Mutating a minibinder against an HD domain-containing protein

The target is an HD domain-containing protein: MYIIRKAMEYFKPKINRAYMNEALKNLTEKEKKIFLEMSDYDKFHSLEVYKKIKKTELKNNEKYLKLALLHDCGKENVSIITRVLHKLGFKTQLRNHAQRSSEKLEKVDEEVAVLAKNHHNRGYSQEMDIFQKCDDES

The binder starts as: SERERRIRELERQIEELDRQLEEVLKEEDPEEILRKAVRIDQQLLEKYRKLRELEEEGGDSERVDKALEKTIKLIIKVLERIIEKAS

Predicted complex (target, then binder):
């Protein structure tokens, strides 16, 4: 059931454009360009993380709102097979996407780039723990 | 029409990629299964993206849903085989 849902989202990501446009108000024009160049699945996932963050104590934290939208901007056509295996705890080759996200963001927002580099580091901060829970549950 | 011709071509291409997924299930080495299936899945994603675009132009979504039933079943079988062979 979980795998079927994730596969449907991967092949048919349904993005609420009104919600996306409201979320994008948190971004500069350069950041919007980065978000809009992401795959449709990654846009969908990032918006789901953003929705969850808005329900936490990070709801007014500008850097973590930007992180929610942009943290996966370094992913490049990651297969649903790889995504599911990674979620199930198998070793995958997803290790470089956090670094690539950071690299895309360095010239745009250095603080968000540092957060993106570390968004898989468990125990990095209390705020990051909250973010990672939202990401894990999306 | 040209749109309908493109749809049928994409459906044929998806069916061929699904057949290739079926062939991957015959592999014994889970690393080979994973490598081949990832490549095929990425190609499937692109074909489904194009099919969705053409259906949005015509206001129909039933072709994508029908095609996905088989594709998703095959992806689940591939995942189950990788997990089985890796244990």
């Amino acid at each position: 059931m979980y795998i079927i849902r994730k596969a449907m989202e991967y092949f048919k990501p349904k993005i609420n454009r009104a919600y996306m446009n409201e979320a994008l108000k948190n971004l500069t024009e350069k950041e919007k360009k980065i978000f809009l160049e992401m795959s449709d699945y990654d846009k969908f996932h990032s918006l789901e993380v953003y929705k969850k963050i808005k329900k936490t104590e990070l709801k007014n934290n500008e850097k973590y709102l930007k992180l929610a939208l942009l943290h996966d901007c370094g992913k490049e056509n990651v297969s649903i097979i790889t995504r599911v295996l990674h979620k199930l705890g198998f070793k995958t080759q997803l290790r470089n996407h956090a670094q690539r996200s950071s690299e895309k963001l360095e010239k745009v927002d250095e603080e968000v780039a540092v957060l993106a580099k570390n968004h898989h580091n468990r125990g990095y901060s209390q705020e990051m723990d909250i973010f990672q829970k939202c990401d894990d549950e999306s | 029409s040209e749109r309908e011709r493109r749809i049928r071509e994409l459906e044929r291409q998806i069916e061929e990629l699904d057949r290739q997924l079926e062939e991957v299930l015959k592999e014994e080495d889970p690393e080979e299964i994973l490598r081949k299936a990832v490549r095929i899945d990425q190609q499937l994603l692109e074909k489904y993206r194009k099919l969705r675009e053409l259906e949005e132009e015509g206001g129909d979504s039933e072709r994508v849903d029908k095609a996905l039933e088989k594709t998703i079943k095959l992806i689940i079988k591939v995942l189950e085989r990788i997990i089985e062979k890796a244990s």

All structures and outcomes here are computed rather than measured, and real binding may differ.

Are the binder mutations I75M, L79V and I83F together deleterious to binding?

Prediction: Yes, severely, so the starting design remains the parent sequence. On the binder's third helix, I75 rests against target F11 and I80, L79 against target I81, V84 and L85, and I83 against target F90. The replacements are also nonpolar, so shape may be the trouble, but the variant cannot be placed reliably and no single mutation can be blamed.

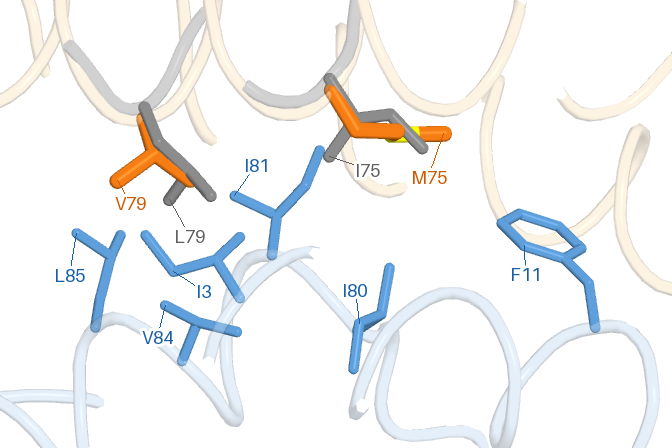
L79V and I75M near target F11, I80, I81, V84 and L85, with old side chains gray, new ones orange and target residues blue. Throughout, dashed lines are the polar contacts of just the one model drawn; some don't hold up in repeat predictions, and the text doesn't count them.

Do L34I, D65W and T71Y make the binder stick better?

Prediction: No, they make binding far worse. In the parent sequence, L34 grazes target I81 and L85, D65 forms a salt bridge with target K12, and T71 meets target F11. The large aromatic rings may not fit, though no dependable arrangement emerges to show this.

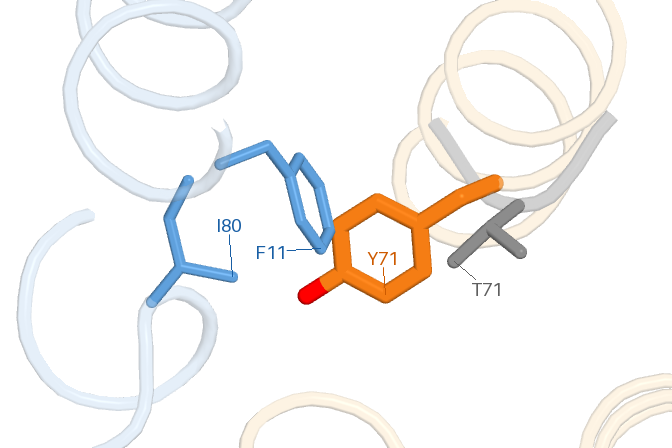
T71Y beside target F11 and I80.

Would D41L be a step backward for this binder?

Prediction: Yes, a long one. Binder D41, on the second helix, lies against target Y10 and S79, hydrogen bonding to S79 and the backbone of target I80. Leucine is similar in size but its side chain cannot accept hydrogen bonds, which may explain why the variant finds no convincing fit.

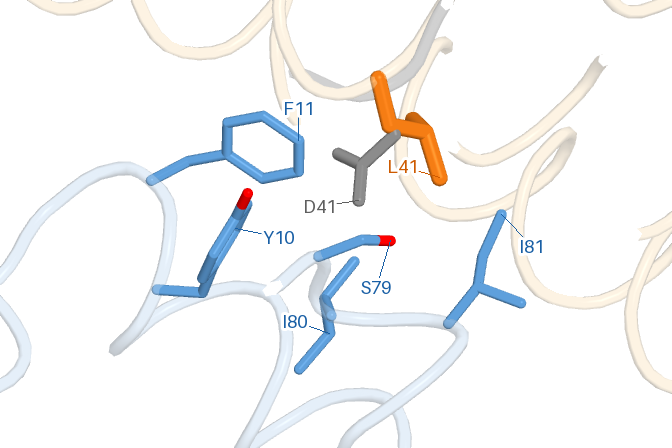
D41L laid onto the parent's pose, near target Y10, S79 and I80.

Is T71M harmful or helpful?

Prediction: Very harmful, apparently. Binder T71 sits on the third helix against target F11, and with methionine there the binder's placement becomes uncertain. A longer nonpolar side chain often suits an aromatic neighbor, but this spot may lack room for one.

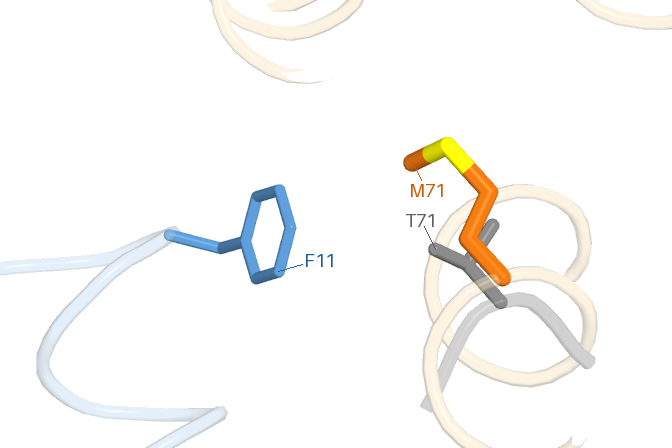
T71M beside target F11.

Assuming the D65Y variant were built, would it beat the parent sequence?

Prediction: Probably not; it would fall far short. Tyrosine removes the charge that pairs this third-helix position with target K12. That pairing may matter in this parent, but the variant's structure is too uncertain to establish a cause.

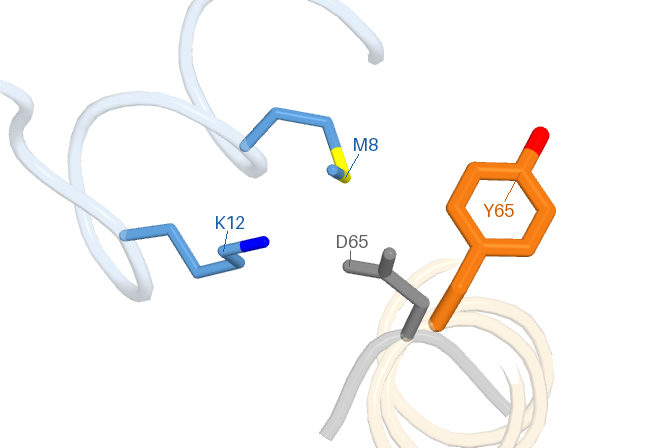
D65Y laid onto the parent's pose, near target M8 and K12.

Is L45K deleterious to binding?

Prediction: No, it is advantageous, and it joins the parent sequence. On the second helix, leucine touches target Y10 and F11, while lysine keeps only Y10. Binder D41 gains a hydrogen bond to the backbone of target I81, and binder I75 trades target F11 for I81. Lysine's hydrocarbon stem can lie along a ring while its charged tip stays hydrated, perhaps letting the binder settle differently.

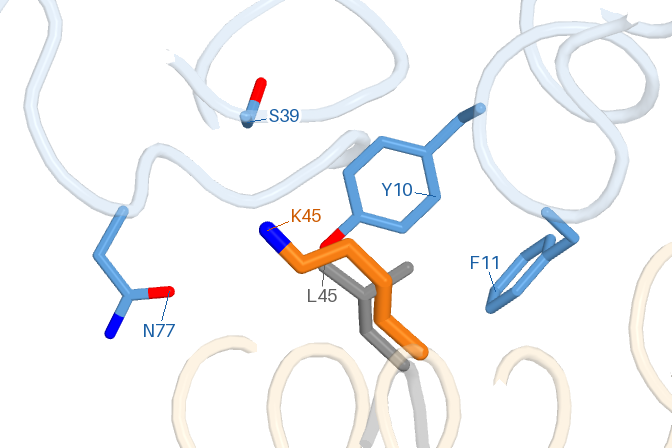
L45K among target Y10, F11, S39 and N77.

In your view, do L34F, D65L and L68M tighten the binder's hold?

Prediction: No, they weaken it greatly. Binder L34 only skims target I81 and L85, whereas binder D65 pairs with target K12 and binder L68 nestles against target M8 and F11. Lost charge or altered shape could be responsible, but there is no trustworthy complex to inspect.

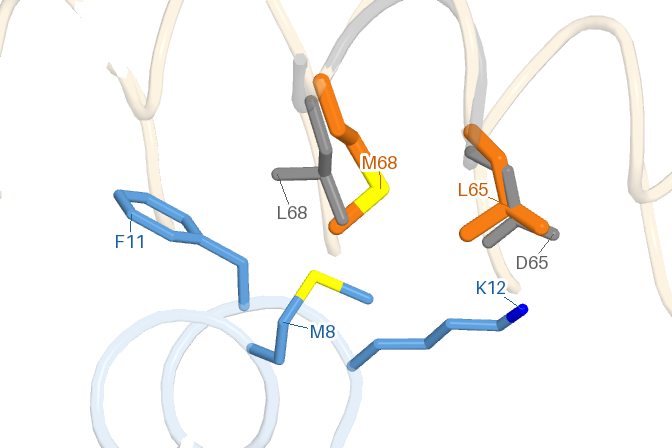
L68M and D65L laid onto the parent's pose, near target M8, F11 and K12.

Would I72T be a step backward?

Prediction: Yes, binding worsens. From the third helix, isoleucine reaches target I4, A7 and M8. The smaller, more polar threonine loses M8, and a new contact between binder L79 and target I3 apparently does not compensate. This target helix seems to prefer fuller nonpolar cover.

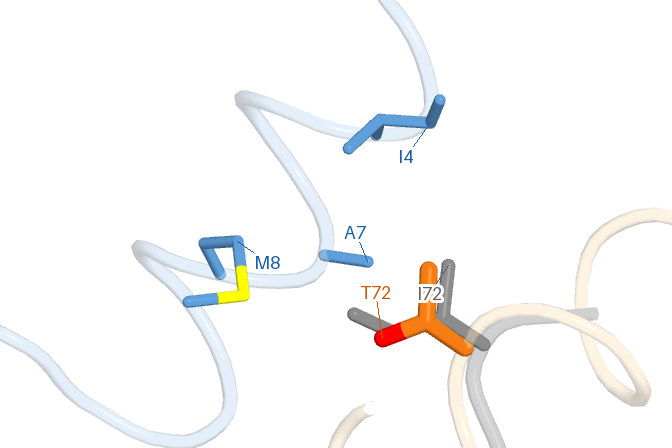
I72T facing target I4, A7 and M8.

Is the combination of D41G, L44V and I82M harmful or helpful?

Prediction: Very harmful, it seems. Glycine removes the side chain that hydrogen bonds to target Y10, S79 and the backbone of I80 and I81. Binder L44 and I82 normally touch target F11 and L85, respectively. The variant has no reliable placement; D41L makes the missing aspartate a suspect, although this trial does not isolate it.

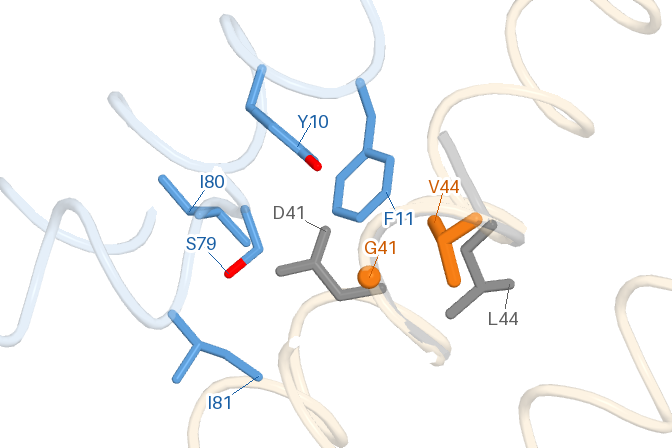
D41G and L44V laid onto the parent's pose, near target Y10, F11, S79, I80 and I81.

If the L79I variant were built, would it outdo the parent sequence?

Prediction: Probably not; they would be about even, so the parent stays. Isoleucine keeps target I81 and V84 but gives up L85. Binder I76 picks up target I3, while binder D41 loses its bond to the target I81 backbone. These changes may roughly cancel.

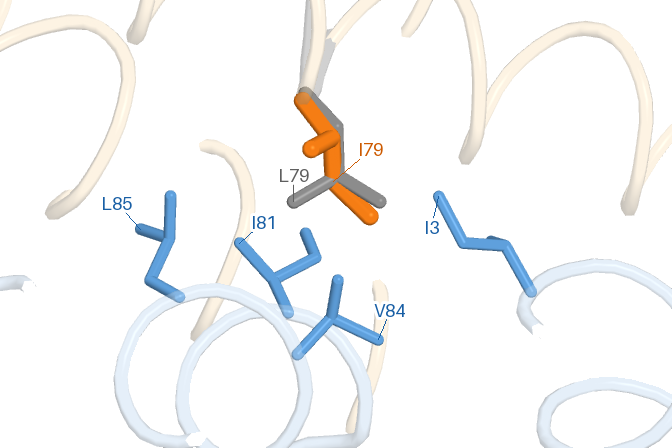
L79I among target I3, I81, V84 and L85.

Are Q42L, R49K and L79I together deleterious to binding?

Prediction: No, they are advantageous, and all enter the parent sequence. At binder position 42, leucine gives up glutamine's hydrogen bond to the target N77 backbone but lies against both N77 and S79. Farther along the second helix, K49 forms a salt bridge with target D40, which arginine hardly reached. Binder I79 again holds target I81 and V84. Since L79I alone was neutral, the gain plausibly involves Q42L, R49K or both.

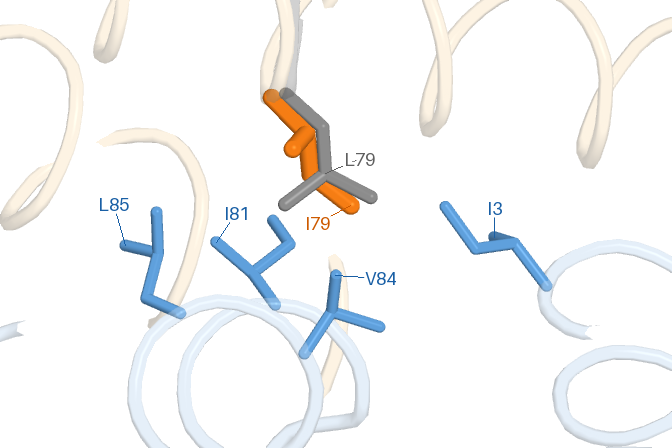
L79I, as part of this combination, near target I3, I81, V84 and L85.

Would you expect L42E, K45L and I79L to make the binder stick better?

Prediction: No, they make binding far worse. Binder E42 scarcely reaches target N77 and loses S79. Binder L45 regains target F11 but lacks the hydrogen bond that lysine now makes to target N77, and binder L79 regains target L85. The salt bridge from binder K49 to target D40 also disappears. The restored nonpolar contacts seem unable to offset the losses along the second helix.

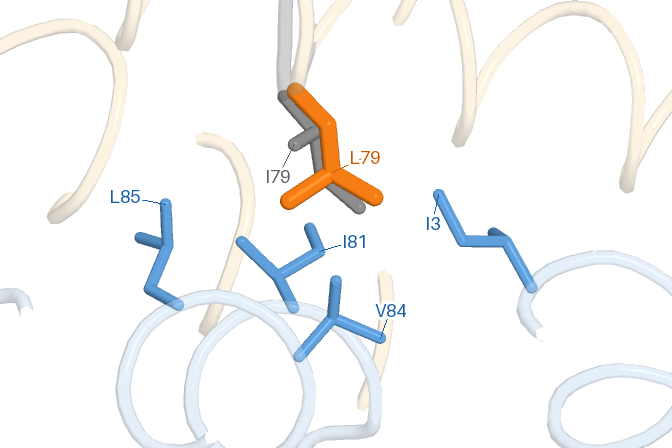
I79L near target I3, I81, V84 and L85.

Would Y48F set this binder back?

Prediction: No, it is more like standing still, and tyrosine stays. Either ring reaches from the second helix to target F11, suggesting that the hydroxyl adds little. Elsewhere, binder I75 swaps target I80 for I81, and binder I76 loses target I3.

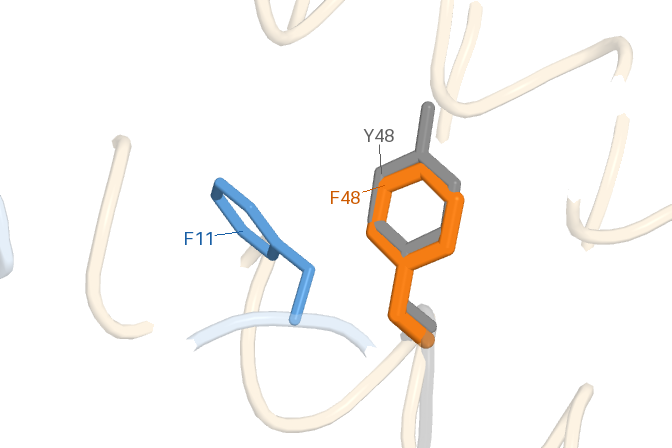
Y48F beside target F11.

Are L44F, I76S and I79V harmful or helpful?

Prediction: Harmful, apparently. Binder F44 meets target F11 more fully than leucine does. However, binder S76 only brushes target I3, where isoleucine covers I3 and I4, and binder V79 keeps target I81 while exchanging V84 for I3. Reduced nonpolar bulk on the third helix may be the cost, though the mutations cannot be judged separately.

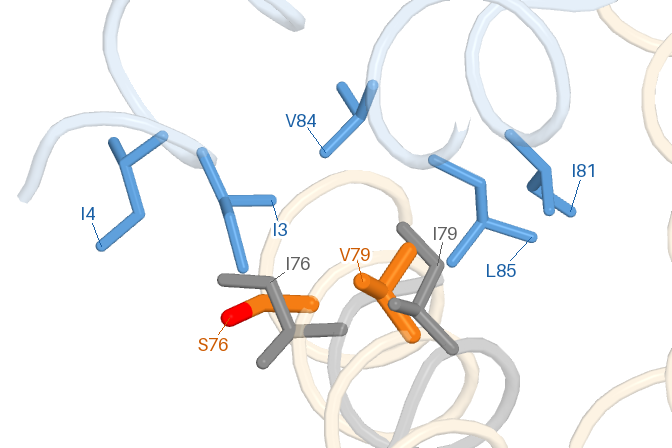
I79V and I76S near target I3, I4, I81, V84 and L85.

Assuming D65Y were built on the current parent sequence, would it come out ahead?

Prediction: Probably not; the two would be about level, and aspartate stays. Tyrosine gives up the salt bridge with target K12, but lies against target M8 and K12 and hydrogen bonds to target K14. The same mutation was very damaging earlier, so perhaps the intervening changes make the binder less reliant on that bridge.

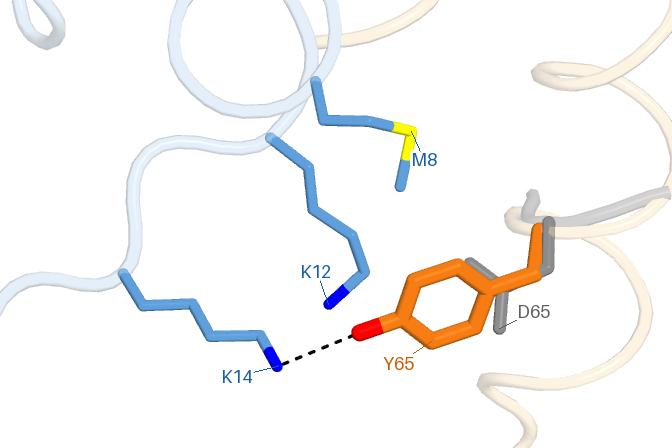
D65Y among target M8, K12 and K14.

Is I76V deleterious to binding?

Prediction: No, it is neutral, and it is not carried forward. The shorter valine largely withdraws from target I3 and I4. Its neighbors may compensate: binder I79 reaches target I3, binder I83 reaches target L85, and binder I75 shifts from target I80 to I81.

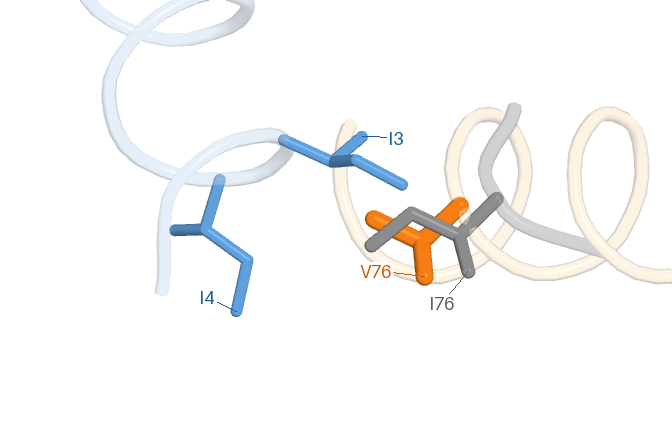
I76V facing target I3 and I4.

The best design carries Q42L, L45K, R49K and L79I, and is predicted to bind far better than the start: SERERRIRELERQIEELDRQLEEVLKEEDPEEILRKAVRIDLQLKEKYKKLRELEEEGGDSERVDKALEKTIKLIIKVIERIIEKAS

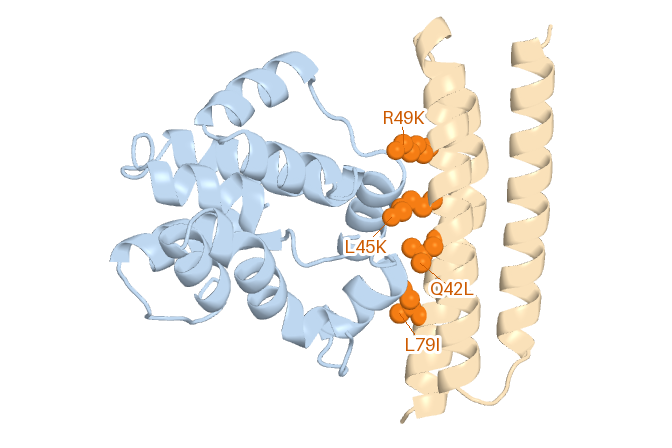
The whole final complex, with the target pale blue, the binder pale orange and side chains that differ from the start as orange spheres.

On the binder's second helix, the predictions favor mixed chemistry. They favor aspartate at 41 for hydrogen bonds to target Y10, S79 and the I80 backbone, and lysine over leucine at 45, beside target Y10 and N77. Leucine at 42 against the target's N77 and S79 loop and lysine at 49 opposite target D40 are supported as part of a combination. Either tyrosine or phenylalanine serves at 48 against target F11. Binder R52 also engages target F11 and D40, but was never varied.

On the third helix, the predictions favor well-fitted, mostly nonpolar side chains: compact threonine at 71, isoleucine at 72, isoleucine or valine at 76, and leucine or isoleucine at 79. Binder L68, I75, I82 and I83 complete this face, though none was changed alone. Aspartate at 65, opposite target K12, is the safer choice, since tolerance for tyrosine depends on the rest of the sequence. The changes to avoid are removing the carboxylate at 41, adding bulk at 71, making 72 small and polar, and assuming that any more hydrophobic side chain will improve predicted binding.